# Designing a minibinder for UPF0102 protein CR978_01170

A histidine sits midway along the helix that forms much of the binding site on our target, UPF0102 protein CR978_01170 from Pseudomonadota.

Target sequence: MSKTRGDRAEQAAANYLKRQGLSIIERNYRCKGGELDIIARDQQTLVFVEVRLRNNIDFGSALASIGPHKRARLIHTAGFYLQNNPKWRNSPCRFDVIALQTRQLGLAKCQWLKNAFSL

Starting 69-residue minibinder: RKISLDEAVRLFEEAGGSDAEVFRESFELYLKNFGVPEKFTIREAFGRFPVAFRLFLTPEQREALLALE

Predicted structure:
Amino acid sequence: MSKTRGDRAEQAAANYLKRQGLSIIERNYRCKGGELDIIARDQQTLVFVEVRLRNNIDFGSALASIGPHKRARLIHTAGFYLQNNPKWRNSPCRFDVIALQTRQLGLAKCQWLKNAFSL
Amino acid sequence: RKISLDEAVRLFEEAGGSDAEVFRESFELYLKNFGVPEKFTIREAFGRFPVAFRLFLTPEQREALLALE
């Protein structure tokens, strides 16, 4: 099966997170009503990662590019994951965004916005 | 004894919850996708239903809501 740019971007993001010391728990988690690109562990914190593939260098407002409807779906899906994985039920959680440029997927360059949802 | 989603959102805001639009929509997705009745208790809404709702509220805020029951 040939890989798409989206598949390569997600793989690059996963590789980047591993290099930063995170463990990848699951990829492409889906439930009724939503999906999560990458679920990772940063020490005691469970991290839900949205991967964005962009054509420009300026990552800019990563939070602004994730509208309220998308945020609601991500939180819904994270809730479903936590319900089905009770060992994480009391763990700290956060949502991160990784943005990659189409032209640099092979270079493993990305921008990482931690805590993209300031609740 | 039971409340609606509109009432849950109002209580969420009164407790100091932020981002009520996102909270409502996330809650609606849960109700729709799990086939949950339109009415539920405060303990169900803030103590049992979507575990991720701790992402919207501090423990103190959630305890304050649960004390209303």

That histidine is His76, and its helix includes the stretch from Pro68 to Gln83. Nearby target loops contribute Lys32 and Arg89, while a strand supplies Cys93 and Phe95. All structures and binding effects here are computed estimates and would need checking by experiment.

Each trial makes two edits to the parent sequence, the best design so far, so an outcome belongs to the pair.

## Trial 1: N33D and L55D

Binder Asn33 hydrogen-bonds to the backbone of target Lys32, and Leu55 packs against target Cys93, Phe95 and Leu119. The calculation strongly disfavors replacing both with aspartate.

No reliable bound arrangement emerges. A plausible cause is the cost of pressing a charge into the hydrophobic patch around position 55.

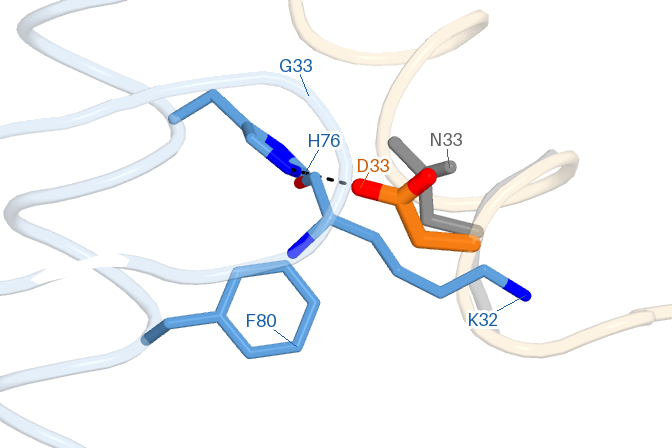
N33D beside target Lys32, Gly33, His76 and Phe80, with the old side chain gray, the new one orange and target residues blue. Each close-up shows one of several predicted models, with close polar atoms joined by dashes; a bond that most other predictions lack is treated as absent in the text.

## Trial 2: E25R and S26A

Binder Glu25 hydrogen-bonds to target His69 and lies against Ala72. Ser26 also touches target Ala72 and bonds to the His76 backbone. This pair is disfavored by the calculation.

Arg25 keeps the glutamate's contacts and adds target Pro68, while Ala26 cannot make the serine's hydrogen bond. That loss may matter, as may bringing positive charge to an already basic helix.

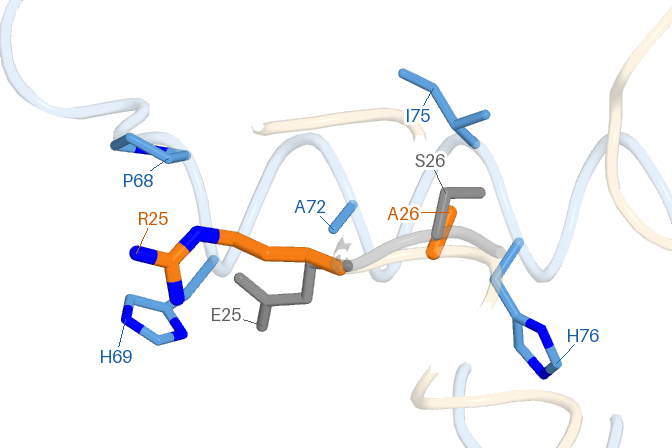
E25R and S26A with target Pro68, His69, Ala72, Ile75 and His76.

## Trial 3: V22A and N33Q

Binder Val22 nestles among target Pro68, Arg71 and Ala72, and Asn33 meets target Lys32. The edits are heavily disfavored by the calculation.

The model cannot place this binder with confidence. Alanine may leave a gap at position 22, and glutamine may carry its amide too far at 33.

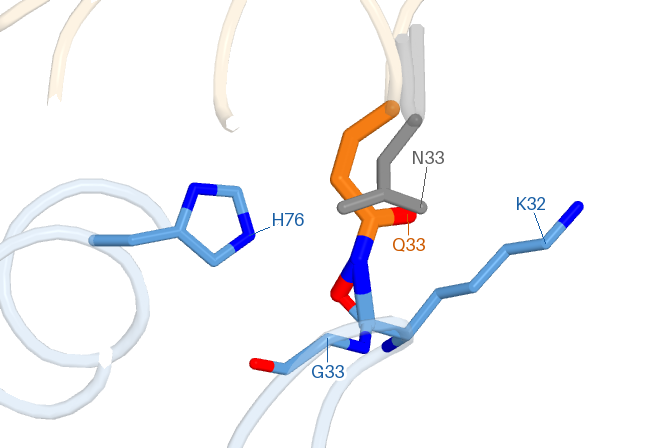
N33Q near target Lys32, Gly33 and His76.

## Trial 4: F34M and R48Y

Binder Phe34 rests on target Phe80, whereas Arg48 has no consistent partner on the target. The calculation favors this pair, and both edits enter the parent sequence.

Met34 reaches target Phe80 and Gln83, and Tyr48 forms a backbone hydrogen bond with Gln83. Binder Tyr30 now covers target Gly79, Phe80 and Gln83, though Arg54 loses a bond to the target's Trp88 backbone. A closer fit at this end of the target helix probably helps.

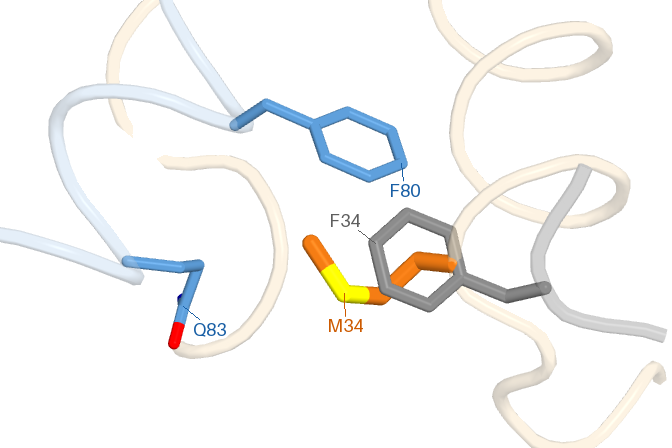
F34M with target Phe80 and Gln83.

## Trial 5: S26Y and N33M

In the updated parent sequence, Ser26 touches target Ala72 and Ile75. Binder Asn33 contacts target Lys32 and Phe80 and hydrogen-bonds to His76. The result is strongly disfavored by the calculation.

No dependable complex is predicted. Tyrosine is probably too bulky where the helices approach closely, and methionine lacks the asparagine's polar amide.

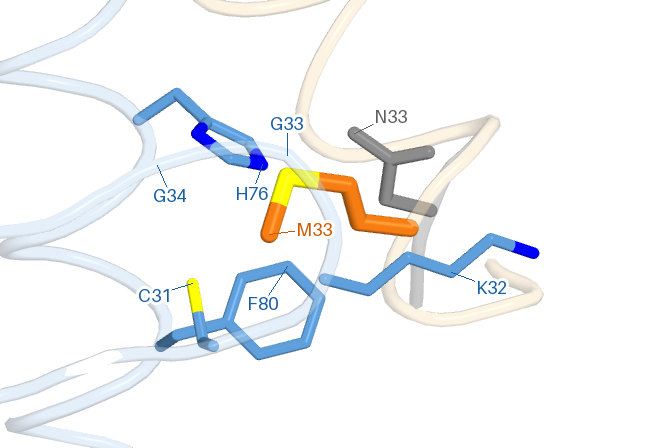
N33M, laid onto the earlier design's pose, near target Lys32, Gly33, His76 and Phe80.

## Trial 6: D19N and E25K

Binder Asp19, which forms a salt bridge with target Arg71, becomes asparagine. Glu25, the partner of target His69, becomes lysine. The calculation disfavors this by a wide margin.

Asn19 only grazes target Phe117 and Leu119, and Lys25 touches His69 without a hydrogen bond. Removing two acids that face a basic surface is a likely explanation.

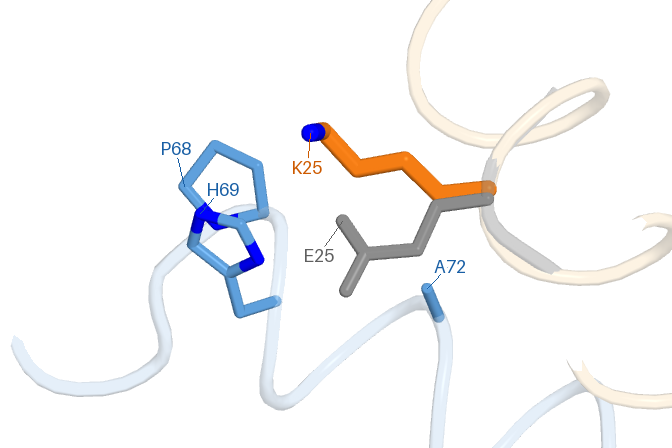
E25K with target Pro68, His69 and Ala72.

## Trial 7: E21H and F49M

Binder Glu21 makes no lasting target contact in this parent sequence, while Phe49 lies across target Ile75, His76 and Gly79. The pair is sharply disfavored by the calculation.

His21 brushes target Pro68, and Met49 scarcely reaches Ile75. Binder Tyr30 and Asn33 both leave target Phe80. The aromatic ring may have supported the surrounding packing, and new contacts from binder Pro50 and Val51 apparently do not compensate.

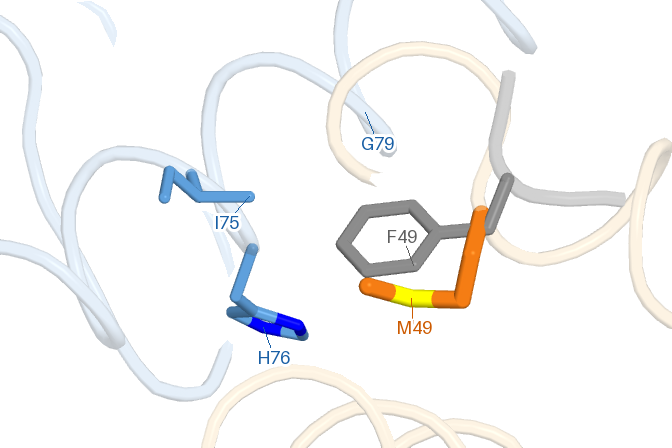
F49M beside target Ile75, His76 and Gly79.

## Trial 8: Y30T and L55I

Binder Tyr30 covers target Gly79, Phe80 and Gln83, hydrogen-bonding to the last. Leu55 contacts target Ile75 and Phe95. These edits are favored by the calculation, so the parent sequence now carries Thr30, Met34, Tyr48 and Ile55.

Thr30 hydrogen-bonds to target His76 as binder Asn33 gives up that role, and Ile55 settles against target Cys93. Binder Phe23, Ser26 and Leu29 gain contacts with target Ile75, His76 and Ala72, respectively. The smaller residue at 30 may let the helices sit closer together.

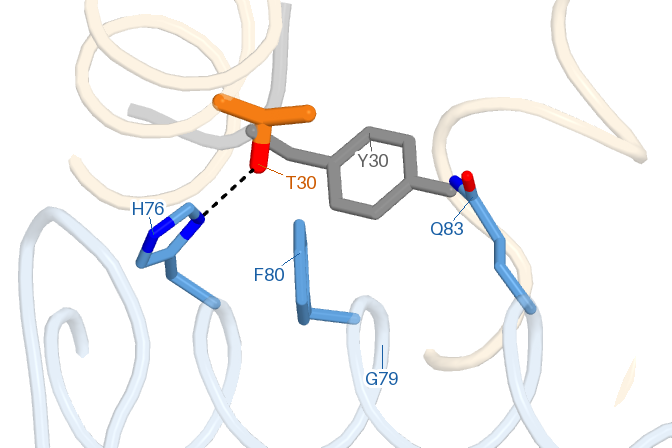
Y30T with target His76, Gly79, Phe80 and Gln83.

## Trial 9: L29Y and R54S

Binder Leu29 fits against target Ala72, Arg73 and His76. Arg54 lies along target Arg89 and hydrogen-bonds to its backbone. The calculation strongly disfavors the substitutions.

The binder's position becomes uncertain. Tyrosine may crowd the target helix, while serine is probably too short to reach the loop.

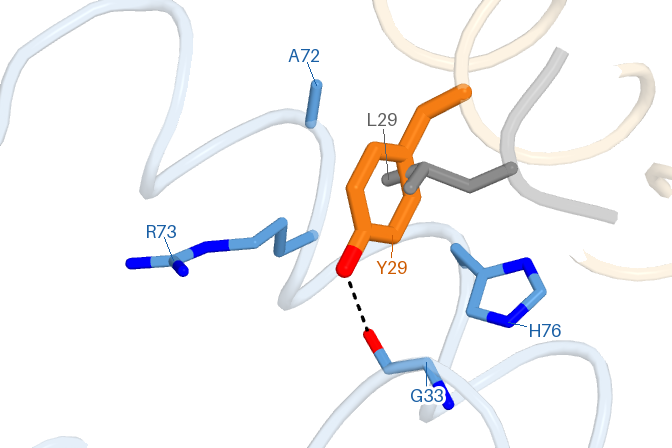
L29Y near target Gly33, Ala72, Arg73 and His76.

## Trial 10: E25D and S26T

Binder Glu25 bonds to target His69, and Ser26 touches target Ala72, Ile75 and His76. The two chemically conservative edits are heavily disfavored by the calculation.

Asp25 hardly reaches target His69 or Ala72, and Thr26 loses Ala72. Aspartate keeps the charge, so length may matter too. Both new residues also tend to suit helices less well.

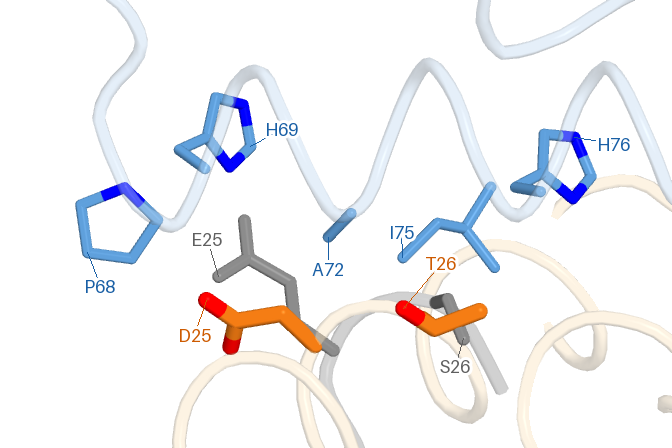
E25D and S26T with target Pro68, His69, Ala72, Ile75 and His76.

## Trial 11: Y48F and I55L

Binder Tyr48 makes a backbone hydrogen bond with target Gln83, and Ile55 touches target Cys93. The calculation disfavors this combination.

Phe48 preserves the bond. Leu55 returns to target Ile75 and Phe95, while binder Phe23 loses Ile75 and Ser26 loses His76. Leucine's shape may seat the binder differently, but the missing tyrosine hydroxyl could also contribute.

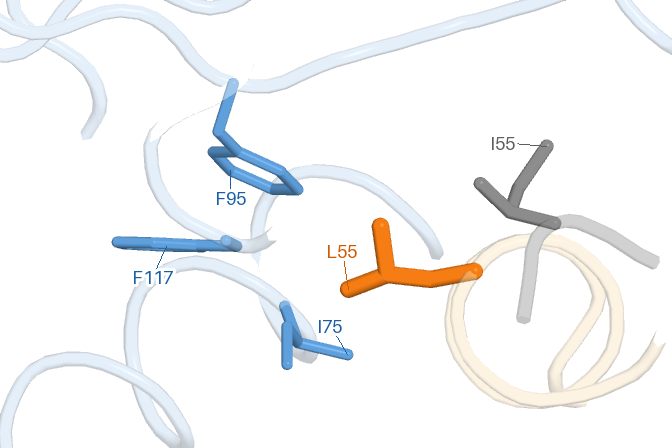
I55L, with the old binder laid onto the new pose, near target Ile75, Phe95 and Phe117.

## Trial 12: V51L and R54I

Binder Val51 contacts target Ile75 and Ala78, and Arg54 holds the target's Arg89 backbone. The variant is strongly disfavored by the calculation.

Leu51 spreads over target Ala78, Leu82, Cys93 and Phe95, but Ile54 finds no stable partner. Broader hydrophobic packing seems not to make up for the lost link to the loop.

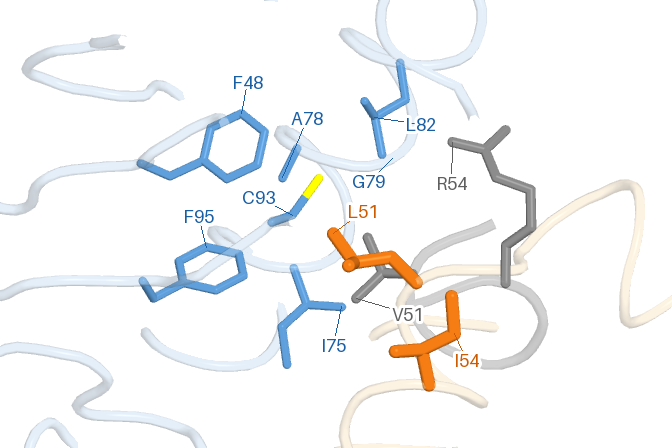
V51L and R54I among target Phe48, Ile75, Ala78, Leu82, Cys93 and Phe95.

## Trial 13: V22Q and G47S

Binder Val22 sits among target Pro68, Arg71 and Ala72, while Gly47 forms a backbone hydrogen bond with target Gln83. By a large margin, the calculation disfavors the pair.

Gln22 bonds to the target's Pro68 backbone and touches Arg71 and Ile75, but leaves Ala72. Ser47 has little contact with target Gln83. The added bulk may disturb close fits at both ends of the helix.

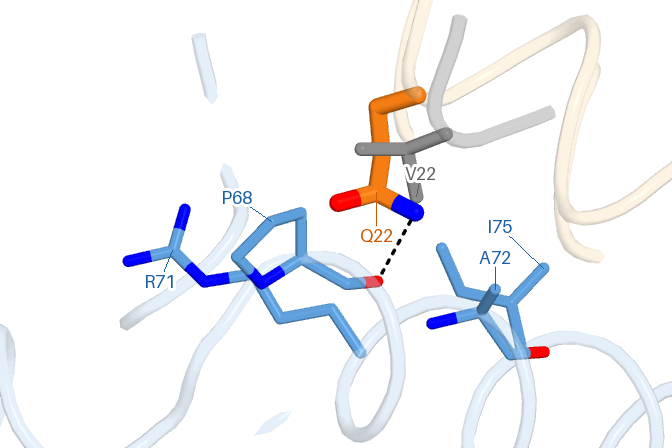
V22Q with target Pro68, Arg71, Ala72 and Ile75.

## Trial 14: D19Y and E25W

Binder Asp19 now only skims target Arg71 and Leu119, while Glu25 still bonds to target His69. Exchanging them for aromatics is sharply disfavored by the calculation.

Tyr19 touches target Leu119 and bonds to its backbone. Trp25 lies on target Pro68 and His69 without a hydrogen bond. As in trial 6, losing both acids probably weakens the predicted attraction.

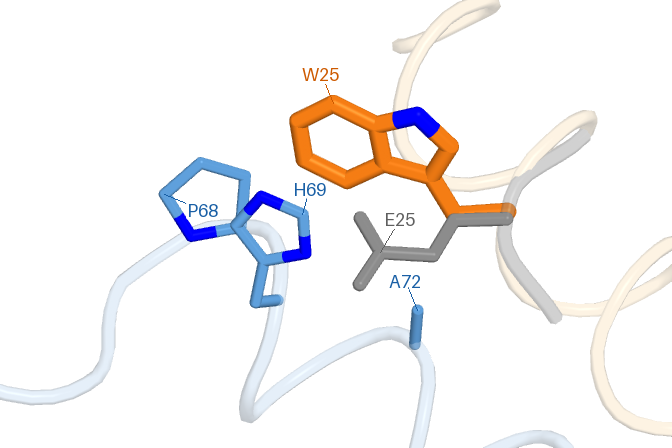
E25W beside target Pro68, His69 and Ala72.

## Trial 15: M34E and R54A

Binder Met34 rests against target His76 and Phe80, and Arg54 against target Arg89. The calculation heavily disfavors these edits.

Glu34 keeps the same neighbors but puts a charge beside a nonpolar ring. Ala54 leaves the loop and just brushes target Cys93. Either change could be costly.

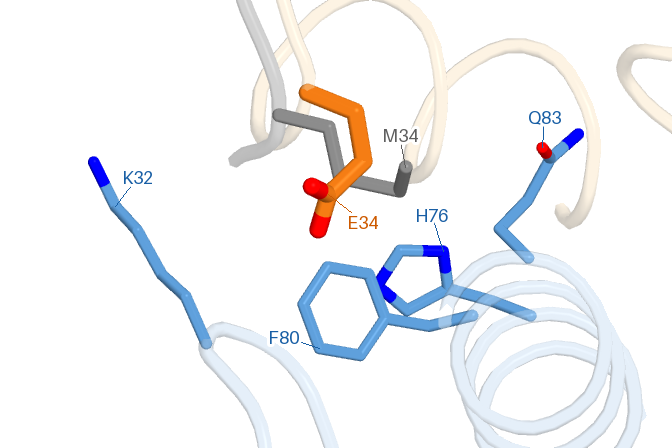
M34E with target Lys32, His76, Phe80 and Gln83.

## Trial 16: I55T and F56I

Binder Ile55 contacts target Cys93, and Phe56 lightly touches target Phe117. The calculation is essentially indifferent to this pair, and the parent sequence stays unchanged.

Thr55 retains target Cys93, while Ile56 makes no regular target contact. Threonine branches at the same carbon as isoleucine, which may preserve the fit. Position 56 appears peripheral.

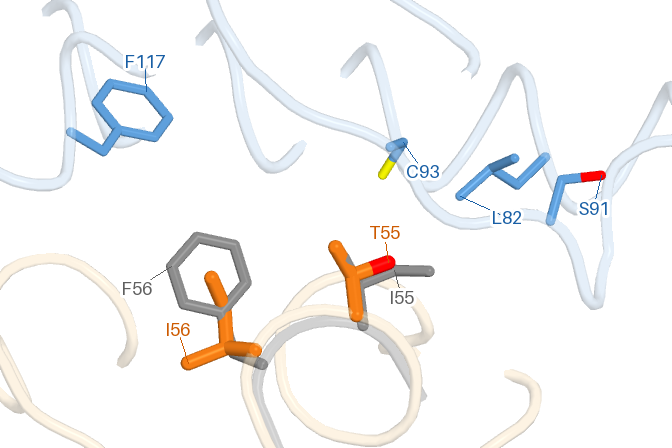
I55T and F56I near target Leu82, Ser91, Cys93 and Phe117.

## Trial 17: E25A and N33L

Binder Glu25 bonds to target His69, and Asn33 lies against target Lys32. The outcome is strongly disfavored by the calculation.

Ala25 retains only a faint contact with target Ala72, whereas Leu33 keeps Lys32 and adds His76. The lost charge and hydrogen bond at 25 are likely contributors.

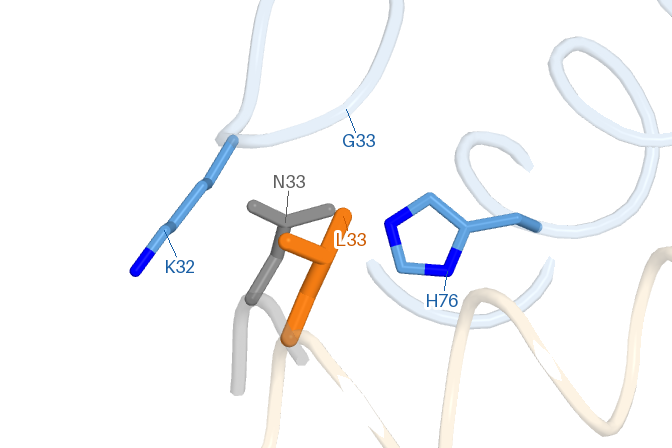
N33L with target Lys32, Gly33 and His76.

## Trial 18: V22L and R54N

Binder Val22 contacts target Pro68, Arg71 and Ala72, and Arg54 both touches and bonds to target Arg89. The calculation disfavors the pair by a wide margin.

Leu22 trades target Pro68 for Ile75 and Leu119. Asn54 keeps the bond to the Arg89 backbone but loses the packing. Leucine may displace the binder's helix, and a hydrogen bond alone may not replace arginine's long side chain.

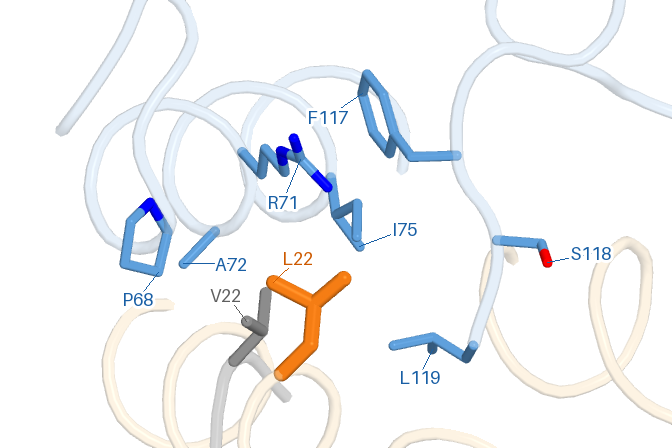
V22L among target Pro68, Arg71, Ala72, Ile75, Phe117 and Leu119.

## What this target wants from a binder

The best design comes from trial 8 and carries Y30T, F34M, R48Y and L55I. The calculation favors it greatly over the start and models its interface with confidence.

Final sequence: RKISLDEAVRLFEEAGGSDAEVFRESFELTLKNMGVPEKFTIREAFGYFPVAFRIFLTPEQREALLALE

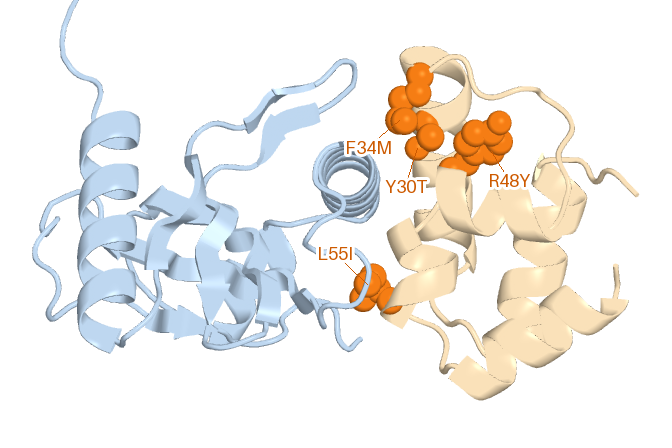
The whole final complex, with the target pale blue, the binder pale orange and side chains that differ from the start as orange spheres.

Because the edits come in pairs, preferences at single positions are inferences. Along the binder's second helix, the predictions favor a compact valine at 22 by target Pro68 and a glutamate at 25, long enough to reach His69. Around target His76 they favor a small serine at 26, leucine at 29 and a hydrogen-bonding threonine at 30. Asparagine at 33 and methionine at 34 complete this face against target Lys32 and Phe80.

Further along the binder, Gly47 and Tyr48 offer backbone hydrogen bonds to target Gln83, and Pro50 and Val51 supply compact nonpolar packing. The predictions favor a long arginine at 54 for the target's Arg89 loop and a β-branched side chain at 55 against Cys93.

Every tested replacement of binder Val22, Glu25, Ser26, Asn33 or Arg54 belongs to a disfavored pair. The predictions also argue against bulky rings at 26 and 29, acids at 34 and 55, and giving up the ring at 49. Above all, avoid adding contacts at the expense of the close helix-to-helix fit and its polar links.